Binder variants against a Eubacteriales cold shock protein

The target was a cold shock protein from Eubacteriales, with this sequence: MSSYTGTVKWFNQEKGYGFISANDGQDVFVHHSQVKEKGTDKDLHEGENVSFSIGEGEKGPMAINVQKI

The starting design was a 94-residue minibinder: MIKIEHGRGFAIVQGPVKEPRKMRRFFLGFVRFLLKELFKDSPELFKRVTVKAIVGKDFIRLILKTKVDSKKADRVMEEVVYEVASVIRELNAQ

Co-folded model of the target and the binder:
Amino acid sequence: MSSYTGTVKWFNQEKGYGFISANDGQDVFVHHSQVKEKGTDKDLHEGENVSFSIGEGEKGPMAINVQKI
Amino acid sequence: MIKIEHGRGFAIVQGPVKEPRKMRRFFLGFVRFLLKELFKDSPELFKRVTVKAIVGKDFIRLILKTKVDSKKADRVMEEVVYEVASVIRELNAQ
């Protein structure tokens, strides 16, 4: 289960990335490939509420397992 | 004002950010994501580039450096700082 919730504050549809304003007060990078959707829309839009985890590793801190809520 | 500087083994971008302490994690993640994608075919170069973020009162400065003498690494770091500048412009336009 995700340990964070937040609101998409900015998302560039053409480039497929943006950031989420997390409930801990920090902004976190997100790429559309991390969006867990069964449908065809993996794009995030400004104002959407999401749950997610923060991943670490070679790609640095980013939102992973992002689910729209 | 966004400032970009680059040369052999380094690239630096500095620009205005409204909440730089809040945005530090985003820019670090964004830069590392871009480096990983652009070095996809050269993972050894990806491991040789260091990234530092300096947070000012109303700005952020991202410093990319490598000790490897590689034109590809120089071009990638330059491309990354241009992409960072583009994001800063977009955020400030909102």

All structures and all gains or losses in binding described here were predicted by computation, and none was measured.

Round 1 applied K22R+V87W to the starting design, the first parent. Binder K22, in helix 1, met target D27 through packing, a salt bridge and a backbone hydrogen bond, while V87, in helix 3, rested on target W10 and Y17. The pair came out behind in the prediction and was dropped. The variant could not be placed reliably on the target. Tryptophan may have been too bulky beside the target's rings, but neither change was tested alone.

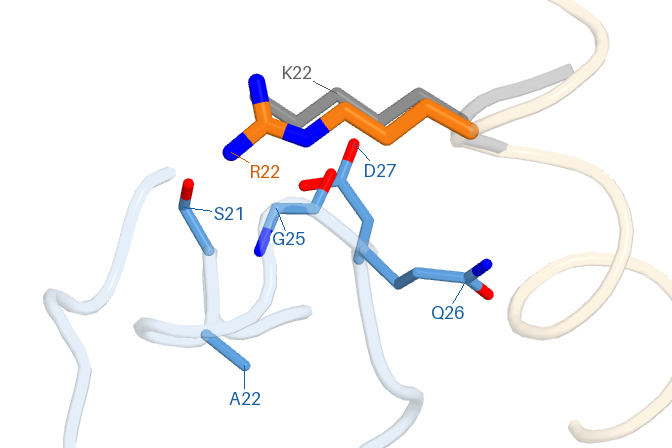
K22R, laid onto the parent's pose near target S21, G25, Q26 and D27, with the old side chain gray, the new one orange and target residues blue. Only one of the repeated predictions is pictured each time, with dashes for its possible hydrogen bonds; the text goes by what most predictions agree on, which may be fewer bonds.

Round 2 combined F33V+Q94F. Binder F33, in helix 1, lay against target F29 and H31, and the terminal Q94 only grazed target K9 and W10. The combination was predicted to be damaging, and its binding mode was uncertain. Losing the ring at position 33 was a plausible cause, although Q94F may have contributed.

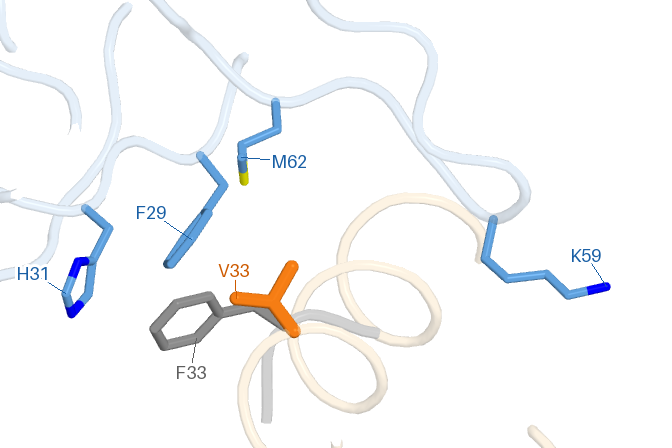
F33V beside target F29, H31, K59 and M62.

In round 3, F33L alone replaced the ring that touched target F29 and H31. This was predicted to be deleterious, and no dependable complex emerged. Leucine is hydrophobic and fairly large, which suggested that the site needed a flat aromatic face as well as nonpolar bulk.

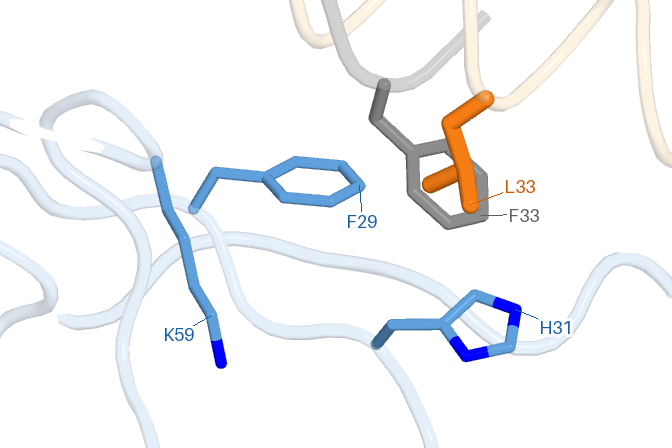
F33L with target F29, H31 and K59.

Round 4 tried F33T, offering target F29 and H31 a small, branched side chain with a hydroxyl group. The variant fell behind the parent in the prediction, with no clear placement. Threonine probably could not cover the surface that phenylalanine had covered.

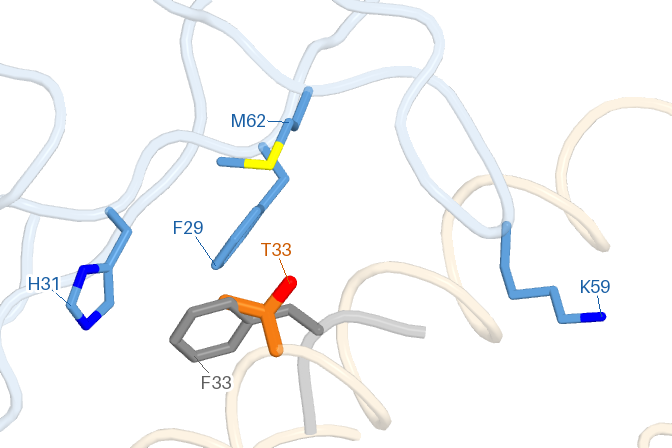
F33T near target F29, H31, K59 and M62.

Round 5 made F33S+K36I, altering both the contact with target F29 and H31 and a helix 1 lysine that formed a salt bridge with target E58 and leaned on K59. The result was predicted to be severely damaging, and the starting design remained the parent. No trustworthy arrangement was obtained. Removing aromatic packing and a nearby charge pair together may explain the size of the loss, though their shares could not be separated.

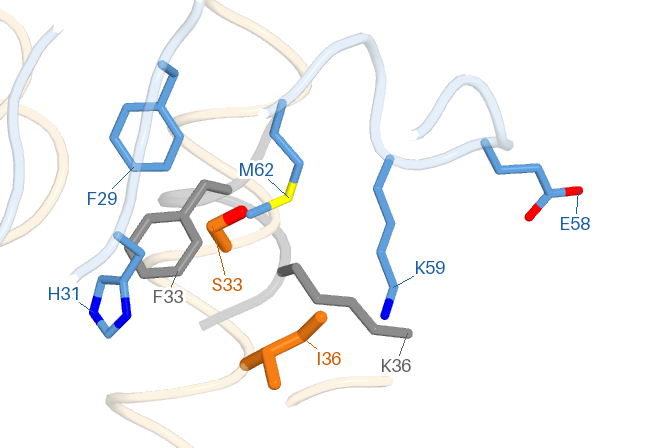
F33S+K36I with target F29, H31, E58, K59 and M62.

Round 6 introduced R25N in helix 1, where the arginine had rested against target P61. The change was predicted to be advantageous and was carried forward. Asparagine touched the same proline, so the contacts did not explain the gain. One possibility is that a short, neutral side chain cost less to hold in place than a long, charged one.

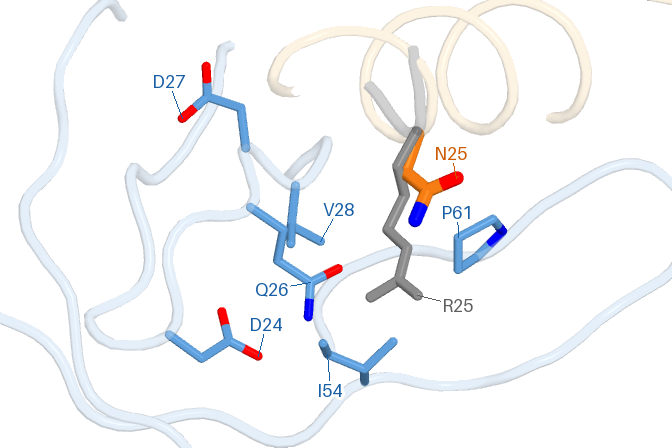
R25N among target Q26, D27, V28 and P61.

Round 7 tested K22Y. In the new parent, binder K22 hydrogen-bonded to target S21, lay along G25, Q26 and D27, and kept its salt bridge and backbone bond with D27. Tyrosine came out behind in the prediction. The binder's position became uncertain, perhaps because a rigid, neutral ring could not replace a flexible positive charge beside the target's aspartate.

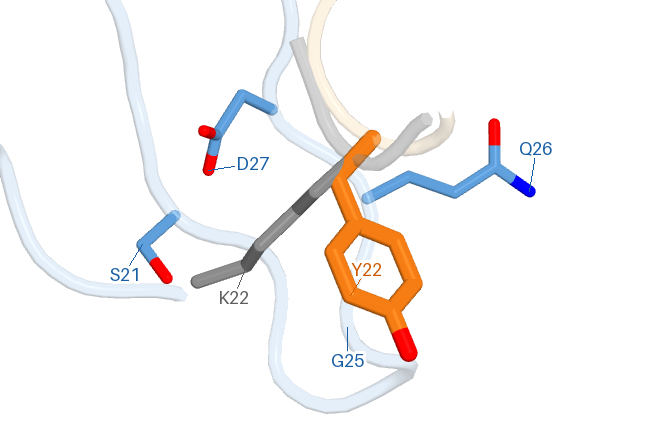
K22Y beside target S21, G25, Q26 and D27.

Round 8 made G29K at a helix 1 glycine that only brushed target F29 and P61. It was predicted to be strongly deleterious, and the model gave no reliable binding geometry. A glycine with little contact can mark a place where two surfaces approach closely, and lysine probably put both bulk and charge into such a gap.

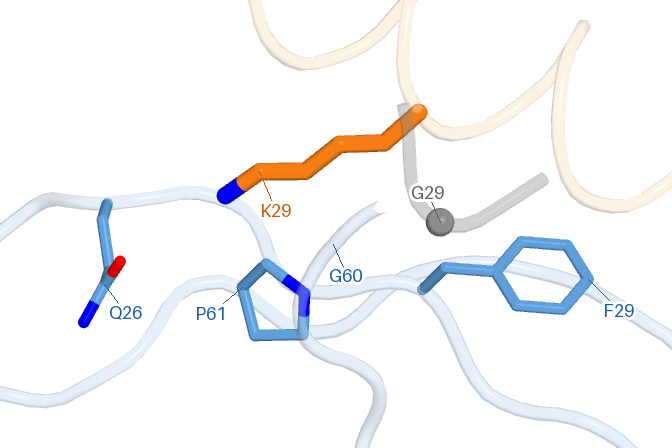
G29K with target Q26, F29, G60 and P61.

In round 9, L91E replaced a helix 3 leucine that sat against target W10. The prediction put this variant behind the parent. Glutamate formed a salt bridge with target K9 but gave up the tryptophan contact. An exposed charge pair, competing with water, was apparently a poor trade for nonpolar packing.

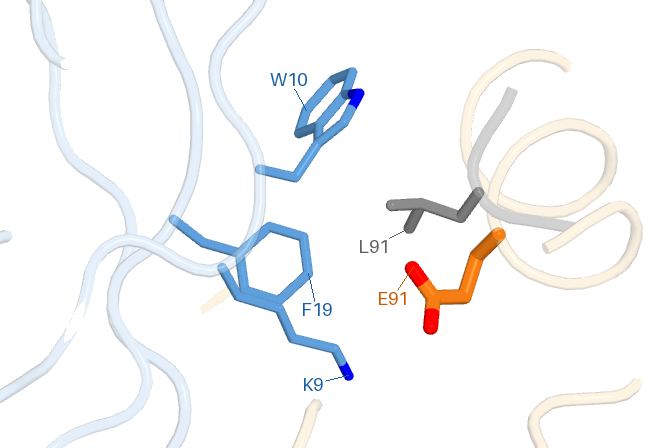
L91E near target K9, W10 and F19.

Round 10 joined G29W+L91V, changing the glycine near target F29 and P61 and the leucine on target W10. Together they were predicted to be damaging, and neither was kept. Binder W29 lay against target F29, K59 and M62, and V91 touched target F19. The binder shifted, so that its N25 reached target E58 and its E83 gained contacts with target K15 and Y17, while its K22 lost target S21, G25 and Q26. Making room for tryptophan may have driven the move, but the valine's role was not isolated.

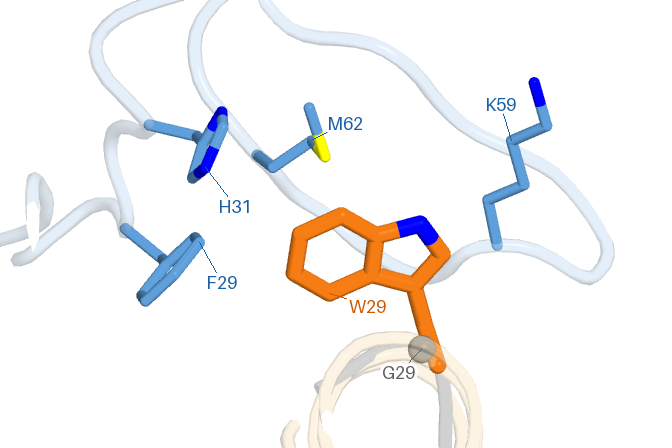
G29W, with the parent laid onto the new pose, beside target F29, H31, K59 and M62.

Round 11 tried I2K, in a binder loop with no consistent contact with the target. It was predicted to be neutral and was not retained. Lysine found no steady partner either, as would be expected away from the interface.

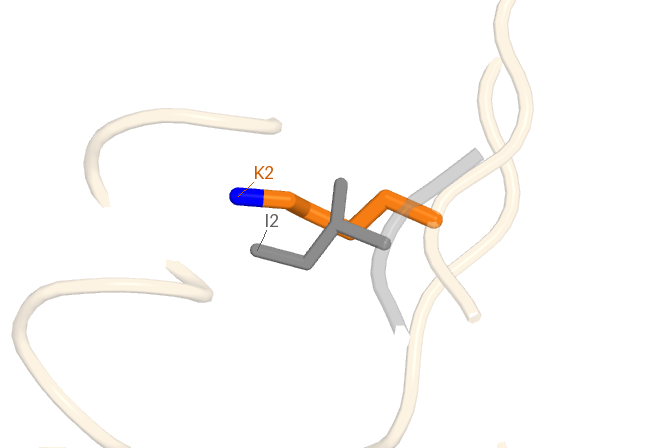
I2K, with no target residue close enough to be drawn.

Round 12 made R32D in helix 1. The arginine had hydrogen-bonded to the backbone of target E58 and lain against K59 and G60. Aspartate came out far ahead in the prediction and joined R25N in the parent. It nestled against target G57 and K59 and hydrogen-bonded to the backbone of both E58 and K59. Binder L35 also gained packing with target K59, binder F46 a backbone hydrogen bond to it, and binder K47 a salt bridge with target E58, although binder K22 lost target S21 and Q26. A short carboxylate is well suited to accepting bonds from backbone amides, and it probably let this target loop settle closer. Removing a positive charge near target K59 may also have helped.

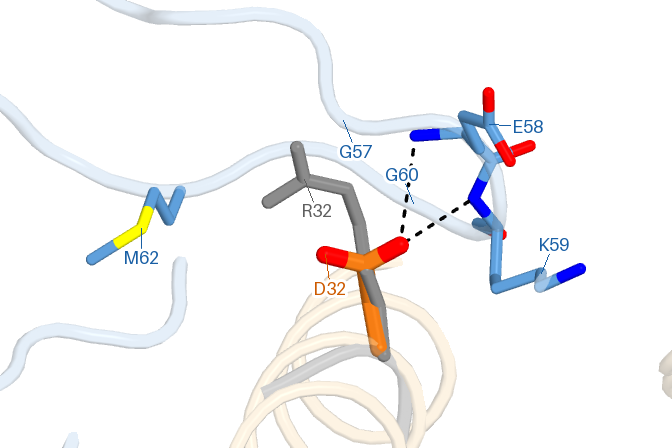
R32D with target G57, E58, K59, G60 and M62.

Round 13 tested G29M, where the binder's glycine now lightly touched target F29, G60 and P61. The change was predicted to be highly damaging. Methionine packed against target F29, P61 and M62, but binder K22 and F26 lost their backbone bonds to target D27, and binder D32 came near the like charge of target E58. Even a flexible, nonpolar side chain seemed to wedge helix 1 out of position, consistent with the lysine and tryptophan variants.

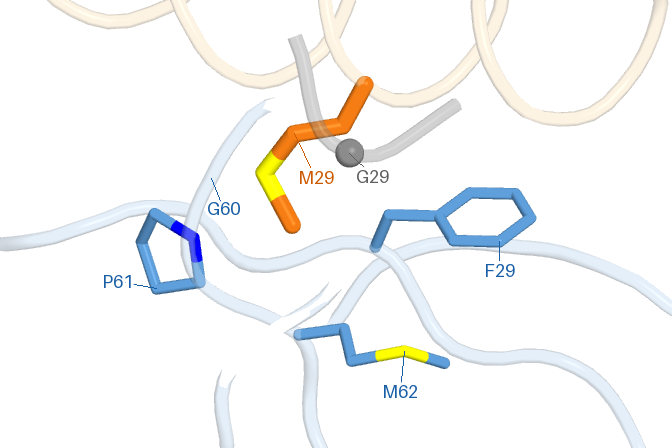
G29M among target F29, G60, P61 and M62.

In round 14, D32W replaced the aspartate that touched target G57 and held the backbone of E58 and K59. The variant came out far behind in the prediction. Tryptophan kept a bond to the target K59 backbone and lay on K59 and G60, but the contacts that binder L35, F46 and K47 had gained in round 12 disappeared. The large ring likely held the target loop away from the rest of the binder.

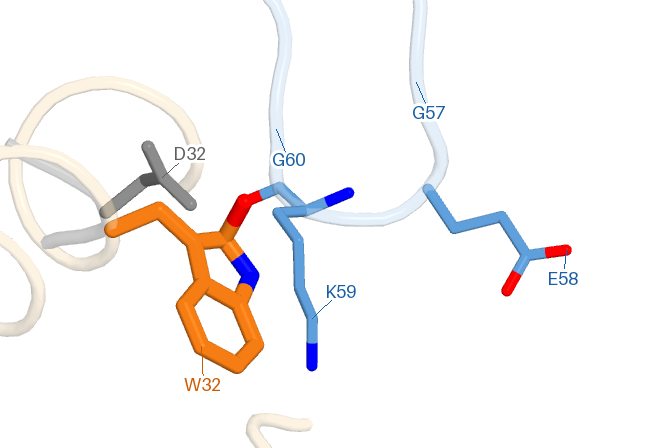
D32W beside target G57, E58, K59 and G60.

Round 15 exchanged the same loop-binding aspartate through D32Y. This was predicted to be strongly deleterious, so D32 stayed. Tyrosine touched target K59 and G60 without bonding to the loop's backbone. Binder L35 and V51 lost target K59, and binder K47 lost target E58. With arginine, tryptophan and tyrosine all well behind aspartate, the site appeared to prefer a compact, negatively charged acceptor.

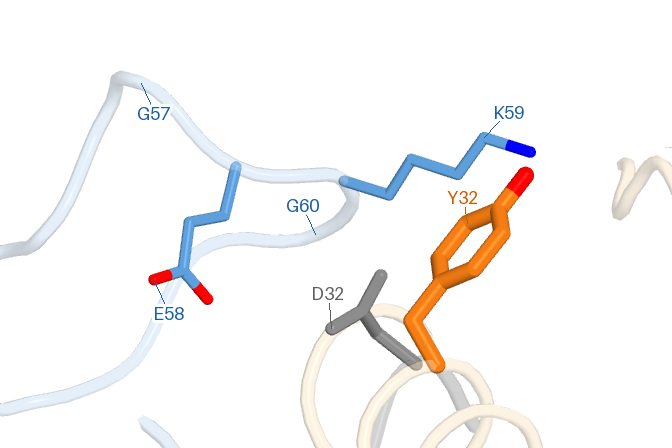
D32Y beside target G57, E58, K59 and G60.

Round 16 paired K22R+F30L in helix 1. Binder K22 then touched target G25 and D27, with a backbone bond to the latter, and F30 rested on target Y17 and F29. The pair was predicted to be beneficial, and both changes entered the parent. Arginine kept the lysine's contacts and added a salt bridge with target D27 and hydrogen bonds to S21 and the G25 backbone. Leucine touched the same rings as phenylalanine had. Elsewhere, binder F26 reached target W10 and binder E83 bonded to target Y17, though binder E19 approached the like-charged target D27. Arginine's broad hydrogen-bonding group offered a plausible explanation, but neither change could be credited alone, and K22R had also been part of the pair that fell behind in round 1.

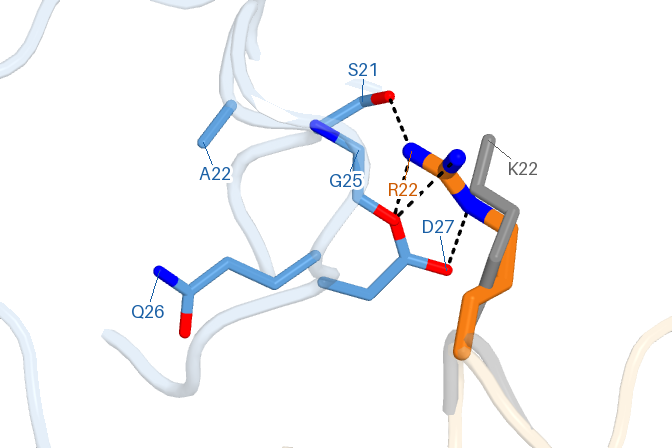
K22R with target S21, A22, G25, Q26 and D27.

Round 17 made F33W, enlarging the binder ring that faced target F29 and H31. It was predicted to be tolerated, with no clear gain, and the parent kept phenylalanine. Tryptophan met the same target residues. Set beside the valine, leucine, threonine and serine variants, this supported a preference for an aromatic side chain.

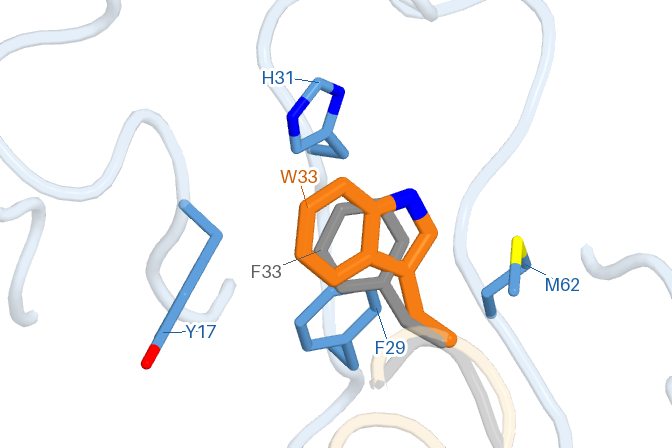
F33W near target Y17, F29, H31 and M62.

Round 18 tried L28I at a helix 1 residue that only skimmed target K59 and G60. The change came out behind in the prediction. Isoleucine made the same marginal contacts, which left the loss unexplained. Its branching close to the backbone may have suited the helix less well.

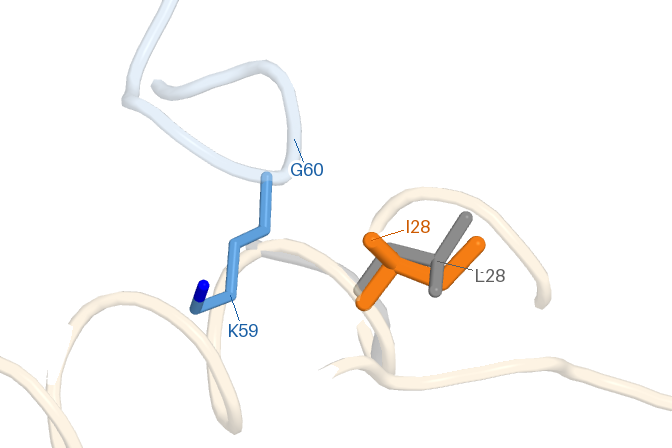
L28I with target K59 and G60.

Round 19 introduced E83D in helix 3, where glutamate formed a salt bridge with target K15 and a hydrogen bond to Y17. The change was predicted to be neutral and was not adopted. The shorter aspartate had no lasting target contact. Binder S86 and V87 also lost target K15, and binder E90 its packing with target N12, while binder F33 gained target Y17. The lost contacts may have contributed little, or the new packing may have offset them.

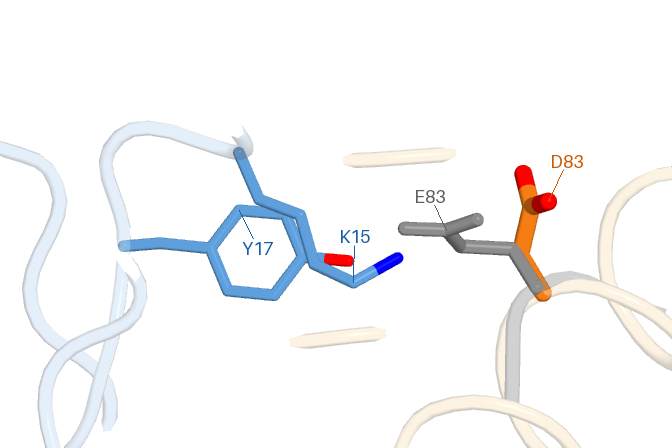
E83D beside target K15 and Y17.

The best design was the parent from round 16, carrying K22R+R25N+F30L+R32D. It came out far ahead of the starting design in the prediction, with a confidently modelled interface.

Its sequence was: MIKIEHGRGFAIVQGPVKEPRRMRNFFLGLVDFLLKELFKDSPELFKRVTVKAIVGKDFIRLILKTKVDSKKADRVMEEVVYEVASVIRELNAQ

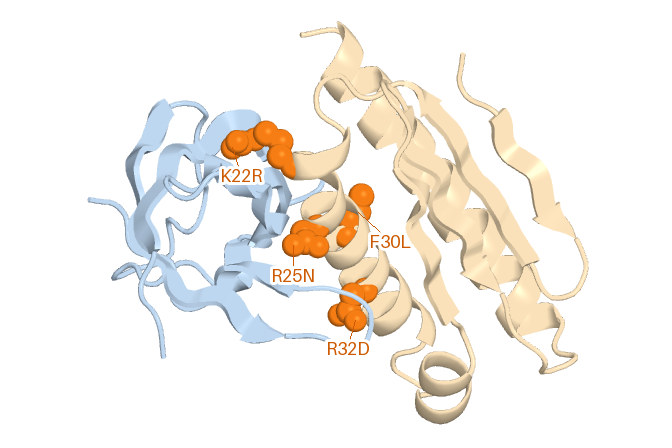
The whole final complex, with the target pale blue, the binder pale orange and the side chains that differ from the start as orange spheres.

Overall, the predictions favored a binder that covered the target's exposed aromatic residues and made polar contacts on either side. In helix 1, binder M23, F26, L30 and F33 together covered target W10, Y17, F19, F29 and H31. Position 33 did best with phenylalanine or tryptophan, whereas leucine served at position 30, at least alongside R22. In helix 3, binder V87 and L91 added nonpolar packing on target W10, and binder E90 hydrogen-bonded to target W10 and N12. The contacts of binder E83 appeared dispensable.

For the polar contacts, the predictions most strongly favored aspartate at binder position 32, against the backbone of target E58 and K59. They also favored a positive side chain at position 22 near target D27, intact backbone bonds from binder positions 22 and 26 to that residue, and asparagine over arginine at position 25. Glycine at binder position 29 seemed to allow the helix its close approach. The predictions disfavored bulky side chains at binder positions 29 and 32, loss of the ring at 33, tyrosine at 22, isoleucine at 28 and glutamate at 91.